The target was the N-terminal domain of the mitochondrial Lon protease homolog from Scheffersomyces stipitis: LLAIPMKDRPPLPGRPFAINITDPEVIRSIYTIIDKREPYFVLFHVKDPNEGDTDVINSKDSVYNIGVHCQIIRHTTPRPGVFNVLGYPLERCSLADLSTPSEKKGETETRKEGENFPTSYLKGLKVSYATVKPVKDEPFDKTSTDIKSLVESLKALLSKMGAKNPLEKLQIKEGTELVNDPPRFADFVGSTIHGDPKKIQEILESLNIQTRLSKALELLKVEL

The starting design was a 79-residue minibinder: SREENVKESKEFIDELDAKIEKLKDDPARAKGVLEAKELLNTIKEIYDELKNEPMTAAQAENTYKQLIDYVVTAAYKLQ

This is the structural model for those sequences.
């Protein structure tokens, strides 16, 4: 899958996000996967945001190992040289292997005219692509008193947030509708918080639902 | 309703425009401001679509939700 770095906070499953892309090879790759009707990519959070302003992952070690498998929902060109993508994060995934331009080569070369291999259409581009594994949440007890208490605490804080503008009102209402689905509720809370990107990554990496809720609660308390 | 969503979309655009103008000369935020300006161009295109294009109620609701997702991203870039 095409692998894209996120330099800011990582998205969490279930909440669409938008990104701007300026690397011509990445833009061409995105057009290619859309044209092939395979509008999927993987997104990994960059460990050091100061290491570069690039749309290409150049090292497996430069990103966190847990990212998101995403679907392209919409794309636009707001101005020449800038490509905008609205993505839907479908699920958590782990990075199993990364093919980068700097590792060498593609191989390639040599394909002769008339050849048509679906995956080969990305090998000539100077982009990274990843082999990923799906990552599943740990099972949890829906009757757990600790989980219910965490959900009630988050619900209470959301209800006590003074809505300062229309966007905040909308986000609070959306969160209230998710309280009966603790994994989605935790991800939603994390996706709306203007917290430290590393702390949001910790939520993304938390497969234990009680832990995920606890980390989301901690971040929501800081925002108040 | 679609009419309410169009009105709210304009309010979001106006708020983003105002914040970008306030931050335009802050060198610490220059990258975020540039990215938010680019997202705002897309938001305005979707707003025009929502305001002017014929579509079903379901299509209009989906279009508004996409606009909101762009607004959230732009607001984050301006933090």
């Amino acid at each position: 899958l095409l692998a894209i770095p996120m330099k800011d906070r990582p998205p969490l499953p279930g909440r669409p996000f938008a990104i701007n892309i300026t690397d011509p090879e990445v833009i061409r790759s995105i057009y290619t996967i859309i044209d092939k009707r395979e509008p999927y990519f993987v997104l990994f959070h960059v460990k050091d945001p100061n290491e570069g302003d690039t749309d290409v992952i150049n090292s497996k070690d430069s990103v966190y190992n847990i990212g998101v498998h995403c679907q392209i929902i919409r794309h636009t060109t707001p101005r020449p040289g800038v490509f905008n993508v609205l993505g839907y994060p479908l699920e958590r995934c782990s990075l199993a292997d990364l093919s980068t331009p700097s590792e060498k080569k593609g191989e390639t070369e040599t394909r002769k005219e008339g050849e048509n291999f679906p995956t080969s259409y990305l090998k000539g581009l100077k982009v990274s692509y990843a082999t990923v594994k799906p990552v599943k949440d740990e099972p949890f007890d829906k009757t757990s008193t600790d989980i219910k208490s965490l959900v009630e605490s988050l619900k209470a804080l959301l209800s006590k947030m003074g809505a300062k503008n229309p966007l905040e009102k909308l986000q609070i209402k959306e969160g209230t509708e998710l309280v009966n689905d603790p994994p989605r509720f935790a991800d939603f809370v994390g996706s709306t918080i203007h917290g430290d990107p590393k702390k949001i990554q910790e939520i993304l990496e938390s497969l234990n639902i009680q832990t995920r809720l606890s980390k989301a609660l901690e971040l929501l308390k800081v925002e108040l | 309703s679609r009419e309410e969503n169009v009105k709210e979309s304009k309010e979001f655009i106006d708020e983003l425009d105002a914040k970008i103008e306030k931050l335009k000369d802050d060198p610490a935020r220059a990258k975020g401001v540039l990215e938010a300006k680019e997202l705002l161009n897309t938001i305005k295109e979707i707003y025009d679509e929502l305001k002017n294009e014929p579509m079903t109620a379901a299509q209009a609701e989906n279009t508004y939700k996409q606009l909101i997702d762009y607004v959230v991203t732009a607001a984050y870039k301006l933090q």

The site combined a helical patch of the target (Pro166, Leu167, Leu170), a face of strands (Ala18, Arg74, Leu86) and loops carrying Arg9, Pro16 and His194. The binder's helix 3 reached all of these regions, while helix 1 met the helical patch and helix 2 lay by the strands. All structures and binding outcomes here came from computation, not measurement. Each mutant was compared with the template, the best design up to that point.

Glu45His with Gln79Thr left predicted affinity about the same. Binder position 45 only grazed the target either way, and the terminal threonine rested against target His194 as glutamine had. The starting design remained the template.

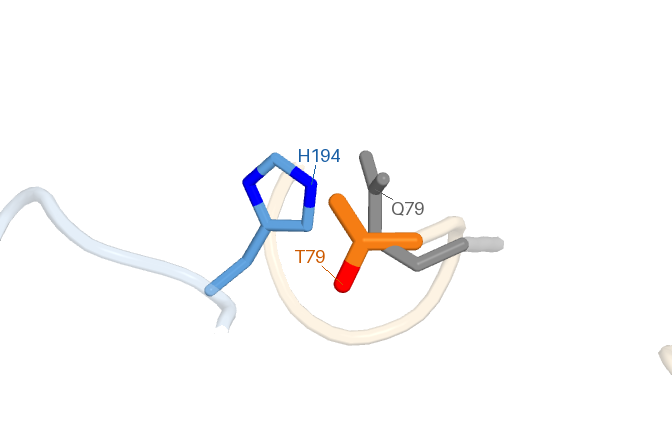
Gln79Thr is shown beside target His194, with the old side chain gray, the new one orange and the target in blue. These views use one predicted model apiece and draw its polar contacts as dashes; the text follows the consensus of the predictions, so the two can differ.

Phe12Val with Lys31Arg also came out level in the prediction. The smaller valine traded target Pro166 and Leu167 for Leu170, and arginine lost the lysine's salt bridge to target Asp53. New contacts elsewhere may have offset the losses.

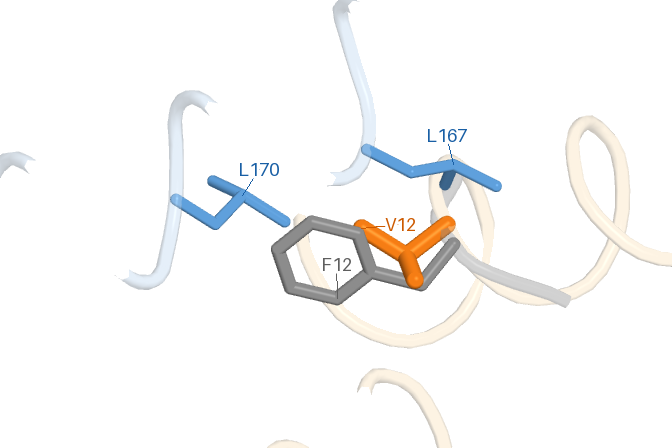
Phe12Val is shown with target Leu167 and Leu170, the old binder laid onto the new pose.

Phe12Ile alone made no real difference to predicted binding. Isoleucine merely brushed target Pro166 and Leu170, which suggested that the phenylalanine ring's packing contributed little in this template.

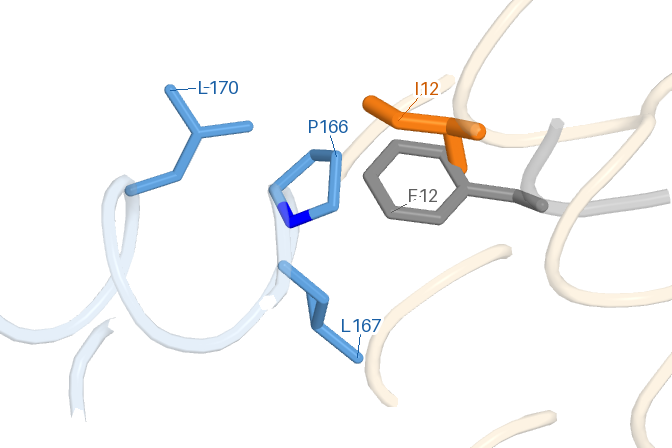
Phe12Ile is shown with target Pro166, Leu167 and Leu170.

Glu15Ala with Ala75Ile was predicted to bind far better. In helix 1, Glu15 had hardly reached the target, whereas alanine nestled against its Pro166 and Leu167. In helix 3, Ala75 had made no lasting contact, whereas isoleucine reached the same Leu167. The pose shifted, bringing binder Leu16 onto that leucine too, and binder Glu11 onto target Pro166. Removing a charge and adding a larger nonpolar side chain probably let both helices close around this hydrophobic patch, though neither change was tested alone. This mutant became the template.

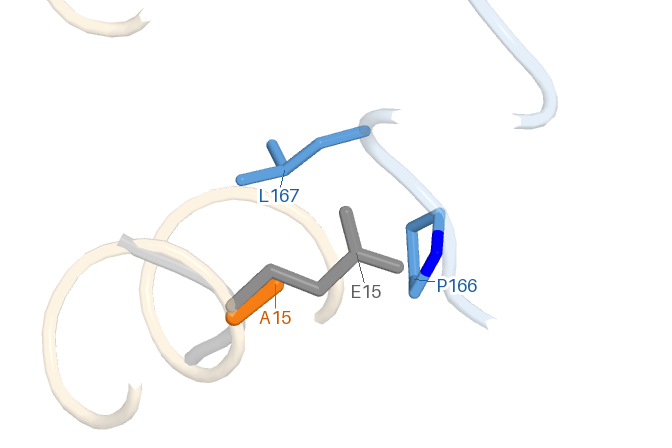
Glu15Ala is shown with target Pro166 and Leu167, the old binder laid onto the new pose.

With Phe12Leu and Val72Leu, predicted affinity probably fell. Both leucines kept their predecessors' partners, with Leu12 adding target Leu167 and Leu72 adding target Leu170, while binder Glu11 left target Pro166. The contacts offered no clear explanation, and the template stood.

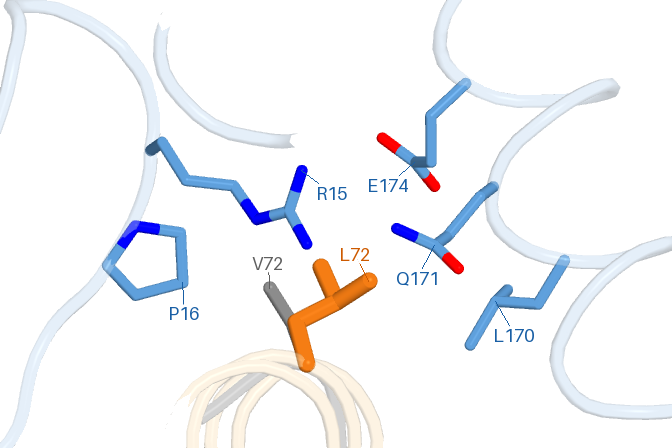
Val72Leu is shown among target Arg15, Pro16, Leu170, Gln171 and Glu174.

Tyr70Met with Gln79His came out far behind in the prediction. Tyr70 had lain against target Arg74 and Leu86, and methionine kept only the leucine. His79 stayed on target His194 and hydrogen-bonded to it, but gave up the glutamine's bond to the backbone of target Thr192. Binder Ala15 also slipped off target Pro166. Losing a broad ring against the arginine was a plausible cost, but either change could have been responsible.

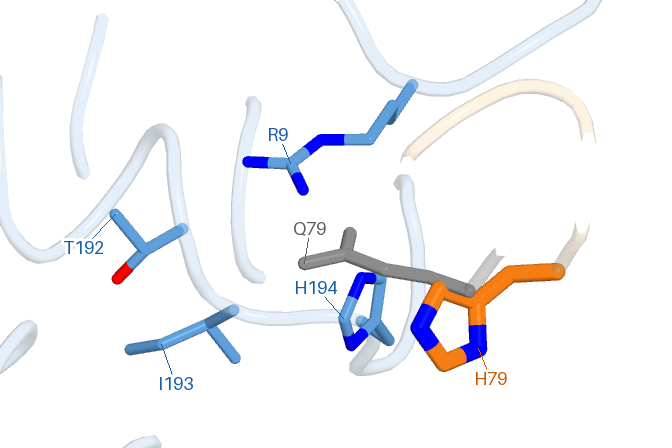
Gln79His is shown with target Arg9, Thr192, Ile193 and His194.

Tyr76Trp was predicted to bind about as well as the template. Like tyrosine, tryptophan lay against target Arg9, and it also touched target Ser191. This loop pocket seemed to accept a larger ring without rewarding it, and tyrosine stayed.

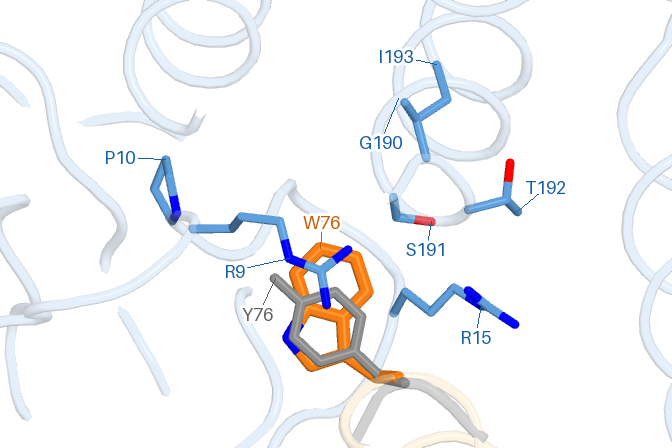
Tyr76Trp is shown with target Arg9, Pro10, Arg15 and Gly190 through Ile193.

Thr73Trp lowered predicted affinity. Tryptophan retained the threonine's contacts with target Phe17 and Ala18, reached target Met6 and hydrogen-bonded to the Ala18 backbone. However, binder Val72 lost target Arg15, and binder Glu11 lost target Pro166. So bulky a group in mid-helix may have disturbed the fit around it.

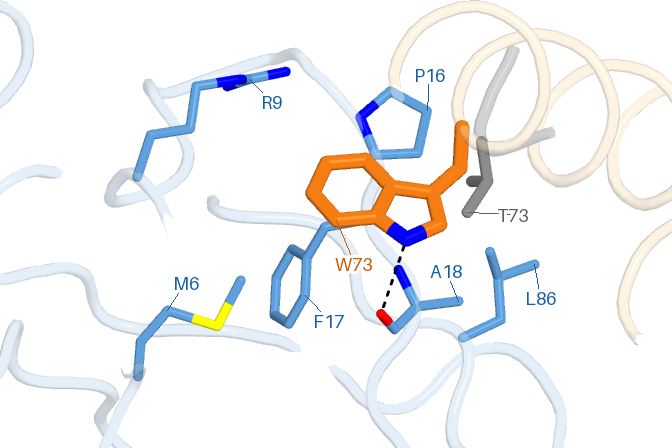
Thr73Trp is shown with target Met6, Arg9, Pro16, Phe17, Ala18 and Leu86.

Asp69Ile with Tyr76Gln was predicted to bind far worse. Ile69 added target Phe17 to the aspartate's partners, Pro16 and Leu86. Gln76 scarcely reached target Arg9, losing the tyrosine's packing and its hydrogen bond to that residue's backbone. Binder Ala15 and Leu16 also lost contacts on the helical patch, so the damage may have extended beyond the changed positions.

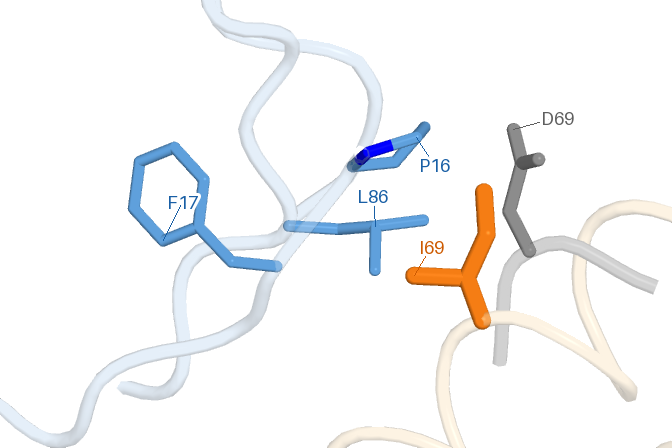
Asp69Ile is shown with target Pro16, Phe17 and Leu86.

Glu11Ile with Phe12Met came out behind in the prediction. Both new residues still touched target Pro166, and Met12 kept target Leu170, so the contacts did not account for the decline.

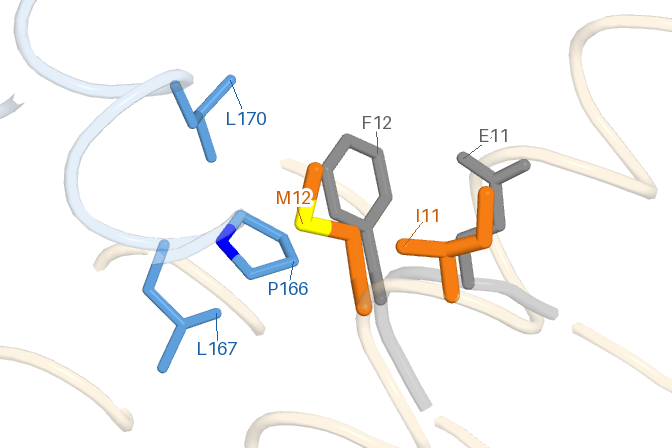
Phe12Met and Glu11Ile are shown with target Pro166, Leu167 and Leu170.

With Val72Ile, predicted affinity rose slightly. Valine had sat against target Arg15 and Pro16, while isoleucine touched Pro16 and target Glu174. One extra carbon probably filled the space between the target's loop and helix a little better while preserving valine's branching next to the backbone, which the earlier leucine lacked. This mutant became the template.

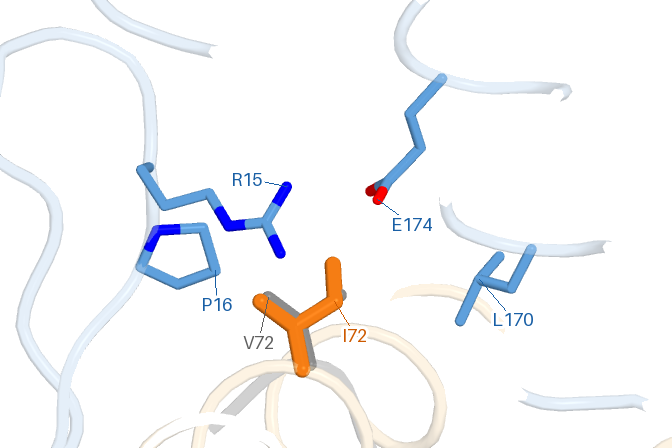
Val72Ile is shown with target Arg15, Pro16, Leu170 and Glu174.

Glu11Tyr with Lys77Tyr made predicted affinity fall sharply. The direct contacts survived: position 11 lay on target Pro166, and position 77 hydrogen-bonded to the backbone of target Ala18. Elsewhere, binder Ala15 lost Pro166 and binder Ile72 lost target Pro16 and Glu174, hinting that one or both rings were accommodated at the expense of other packing.

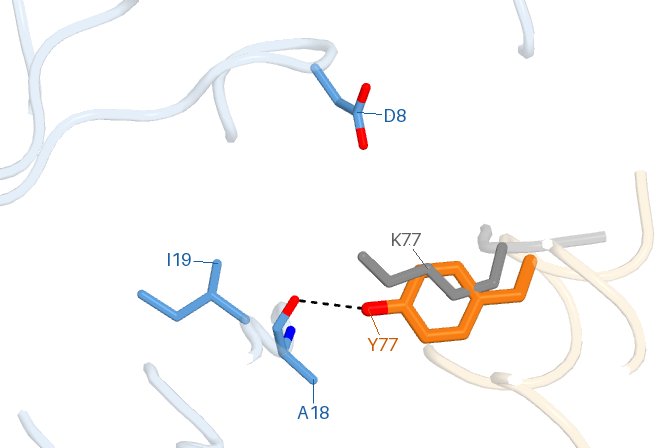
Lys77Tyr is shown with target Asp8, Ala18 and Ile19.

Arg29Lys left the prediction essentially unchanged and was not kept. Neither side chain at this binder loop position engaged the target steadily, although some contacts rearranged elsewhere.

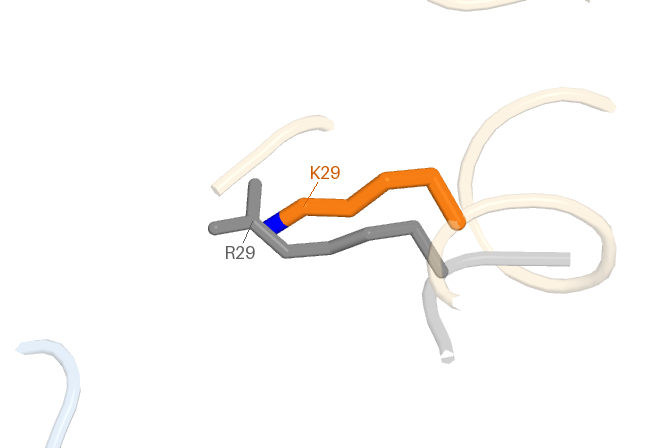
Arg29Lys is shown with no target residue close enough to draw.

Asp69Tyr with Tyr76Phe was predicted to bind worse. Tyr69 kept target Pro16 but exchanged target Leu86 for the target's Ile73 and Tyr88. Phe76 still lay on target Arg9, but both hydrogen bonds to it disappeared. The missing hydroxyl could have mattered, as could the bulk at position 69.

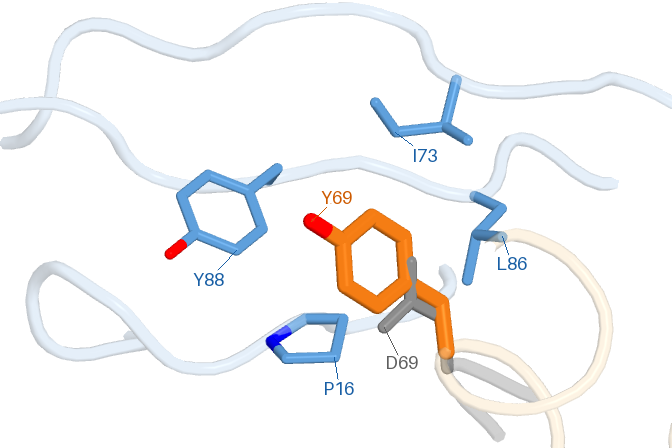
Asp69Tyr is shown with target Pro16, Ile73, Leu86 and Tyr88.

Ala15Val with Gln79Tyr fell far behind in the prediction. Where alanine had fitted against target Pro166 and Leu167, valine only skimmed the proline, and binder Glu11, Phe12 and Leu16 all lost contacts on that patch. Tyr79 touched target Pro166 and His194 but lacked the glutamine's hydrogen bonds to target Arg9, Thr192 and His194. Crowding at position 15 and lost polar anchoring at the terminus were both plausible causes.

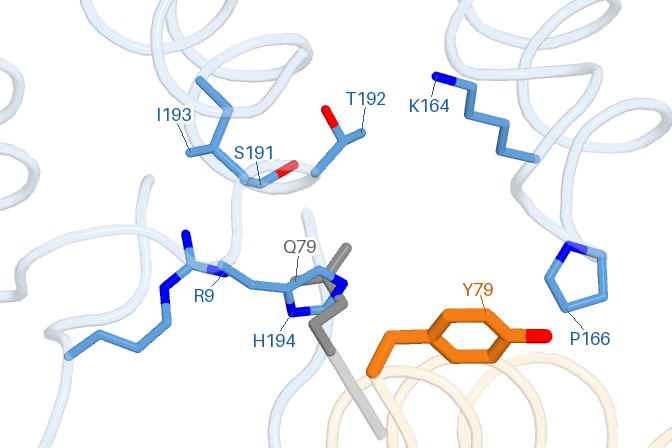
Gln79Tyr is shown with target Arg9, Lys164, Pro166 and Ser191 through His194.

Asp69Thr alone was predicted to bind far worse. Threonine kept target Pro16 and Leu86 and added target Phe17, yet binder Tyr70, Ala15 and Leu16 lost target Arg74, Pro166 and Leu167, respectively. The mutant carrying Ile69 had shown the same helix 1 losses. Both side chains branch at the beta carbon, so bulk close to the backbone here may have unseated the binder.

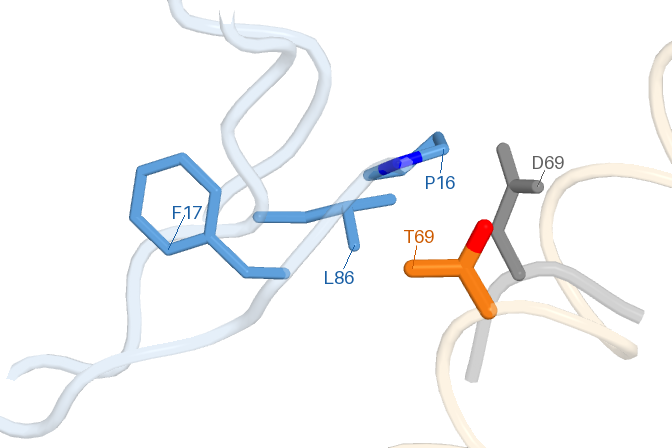
Asp69Thr is shown with target Pro16, Phe17 and Leu86.

Ile68Val, Asp69Met and Thr73Ala together came out ahead in the prediction. Val68 held target Leu170 as isoleucine had. Met69 kept target Pro16 and Leu86 and extended to target Ile73. Binder Ala73 retained target Phe17 but released Pro16 and Ala18, and binder Leu39 now met that target alanine. Flexible, unbranched methionine probably suited this nonpolar surface, although its share could not be separated from those of the two smaller side chains. All three changes were kept.

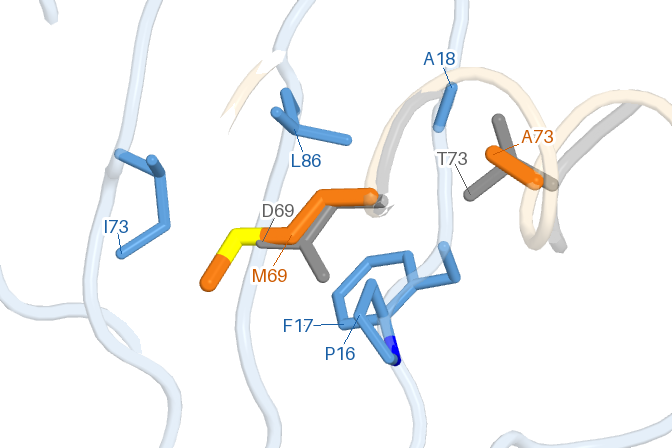
Thr73Ala and Asp69Met are shown with target Pro16, Phe17, Ala18, Ile73 and Leu86.

That mutant was the best overall and was predicted to bind far better than the start. It carried Glu15Ala, Ile68Val, Asp69Met, Val72Ile, Thr73Ala and Ala75Ile: SREENVKESKEFIDALDAKIEKLKDDPARAKGVLEAKELLNTIKEIYDELKNEPMTAAQAENTYKQLVMYVIAAIYKLQ

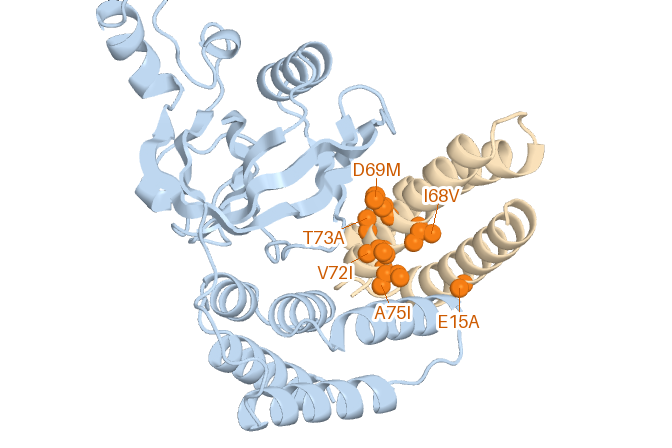
The final complex is shown with the target pale blue, the binder pale orange and the side chains that differ from the start as orange spheres.

Above all, the predictions favored close nonpolar packing around target Pro166, Leu167 and Leu170, supplied by the binder's small Ala15 and larger Ile75 alongside Phe12, Leu16 and Val68. Every mutant that fell far behind had loosened the contact between binder position 15 and target Pro166. Along binder helix 3, the preferred combination was a flexible hydrophobic residue at 69, tyrosine at 70 against target Arg74 and Leu86, isoleucine at 72 and a small residue at 73. At the target's loops, the predictions favored an aromatic residue able to hydrogen-bond at binder position 76, against target Arg9, and retaining Gln79 beside target Thr192 and His194.

The predictions argued against beta-branching at binder position 69 and tryptophan at 73. Less certainly, because the changes came in pairs, they also disfavored enlarging Ala15, removing the rings at 12, 70 or 76, and placing tyrosines at 11, 77 or 79. An added local contact was a poor guide to predicted affinity when packing elsewhere came loose.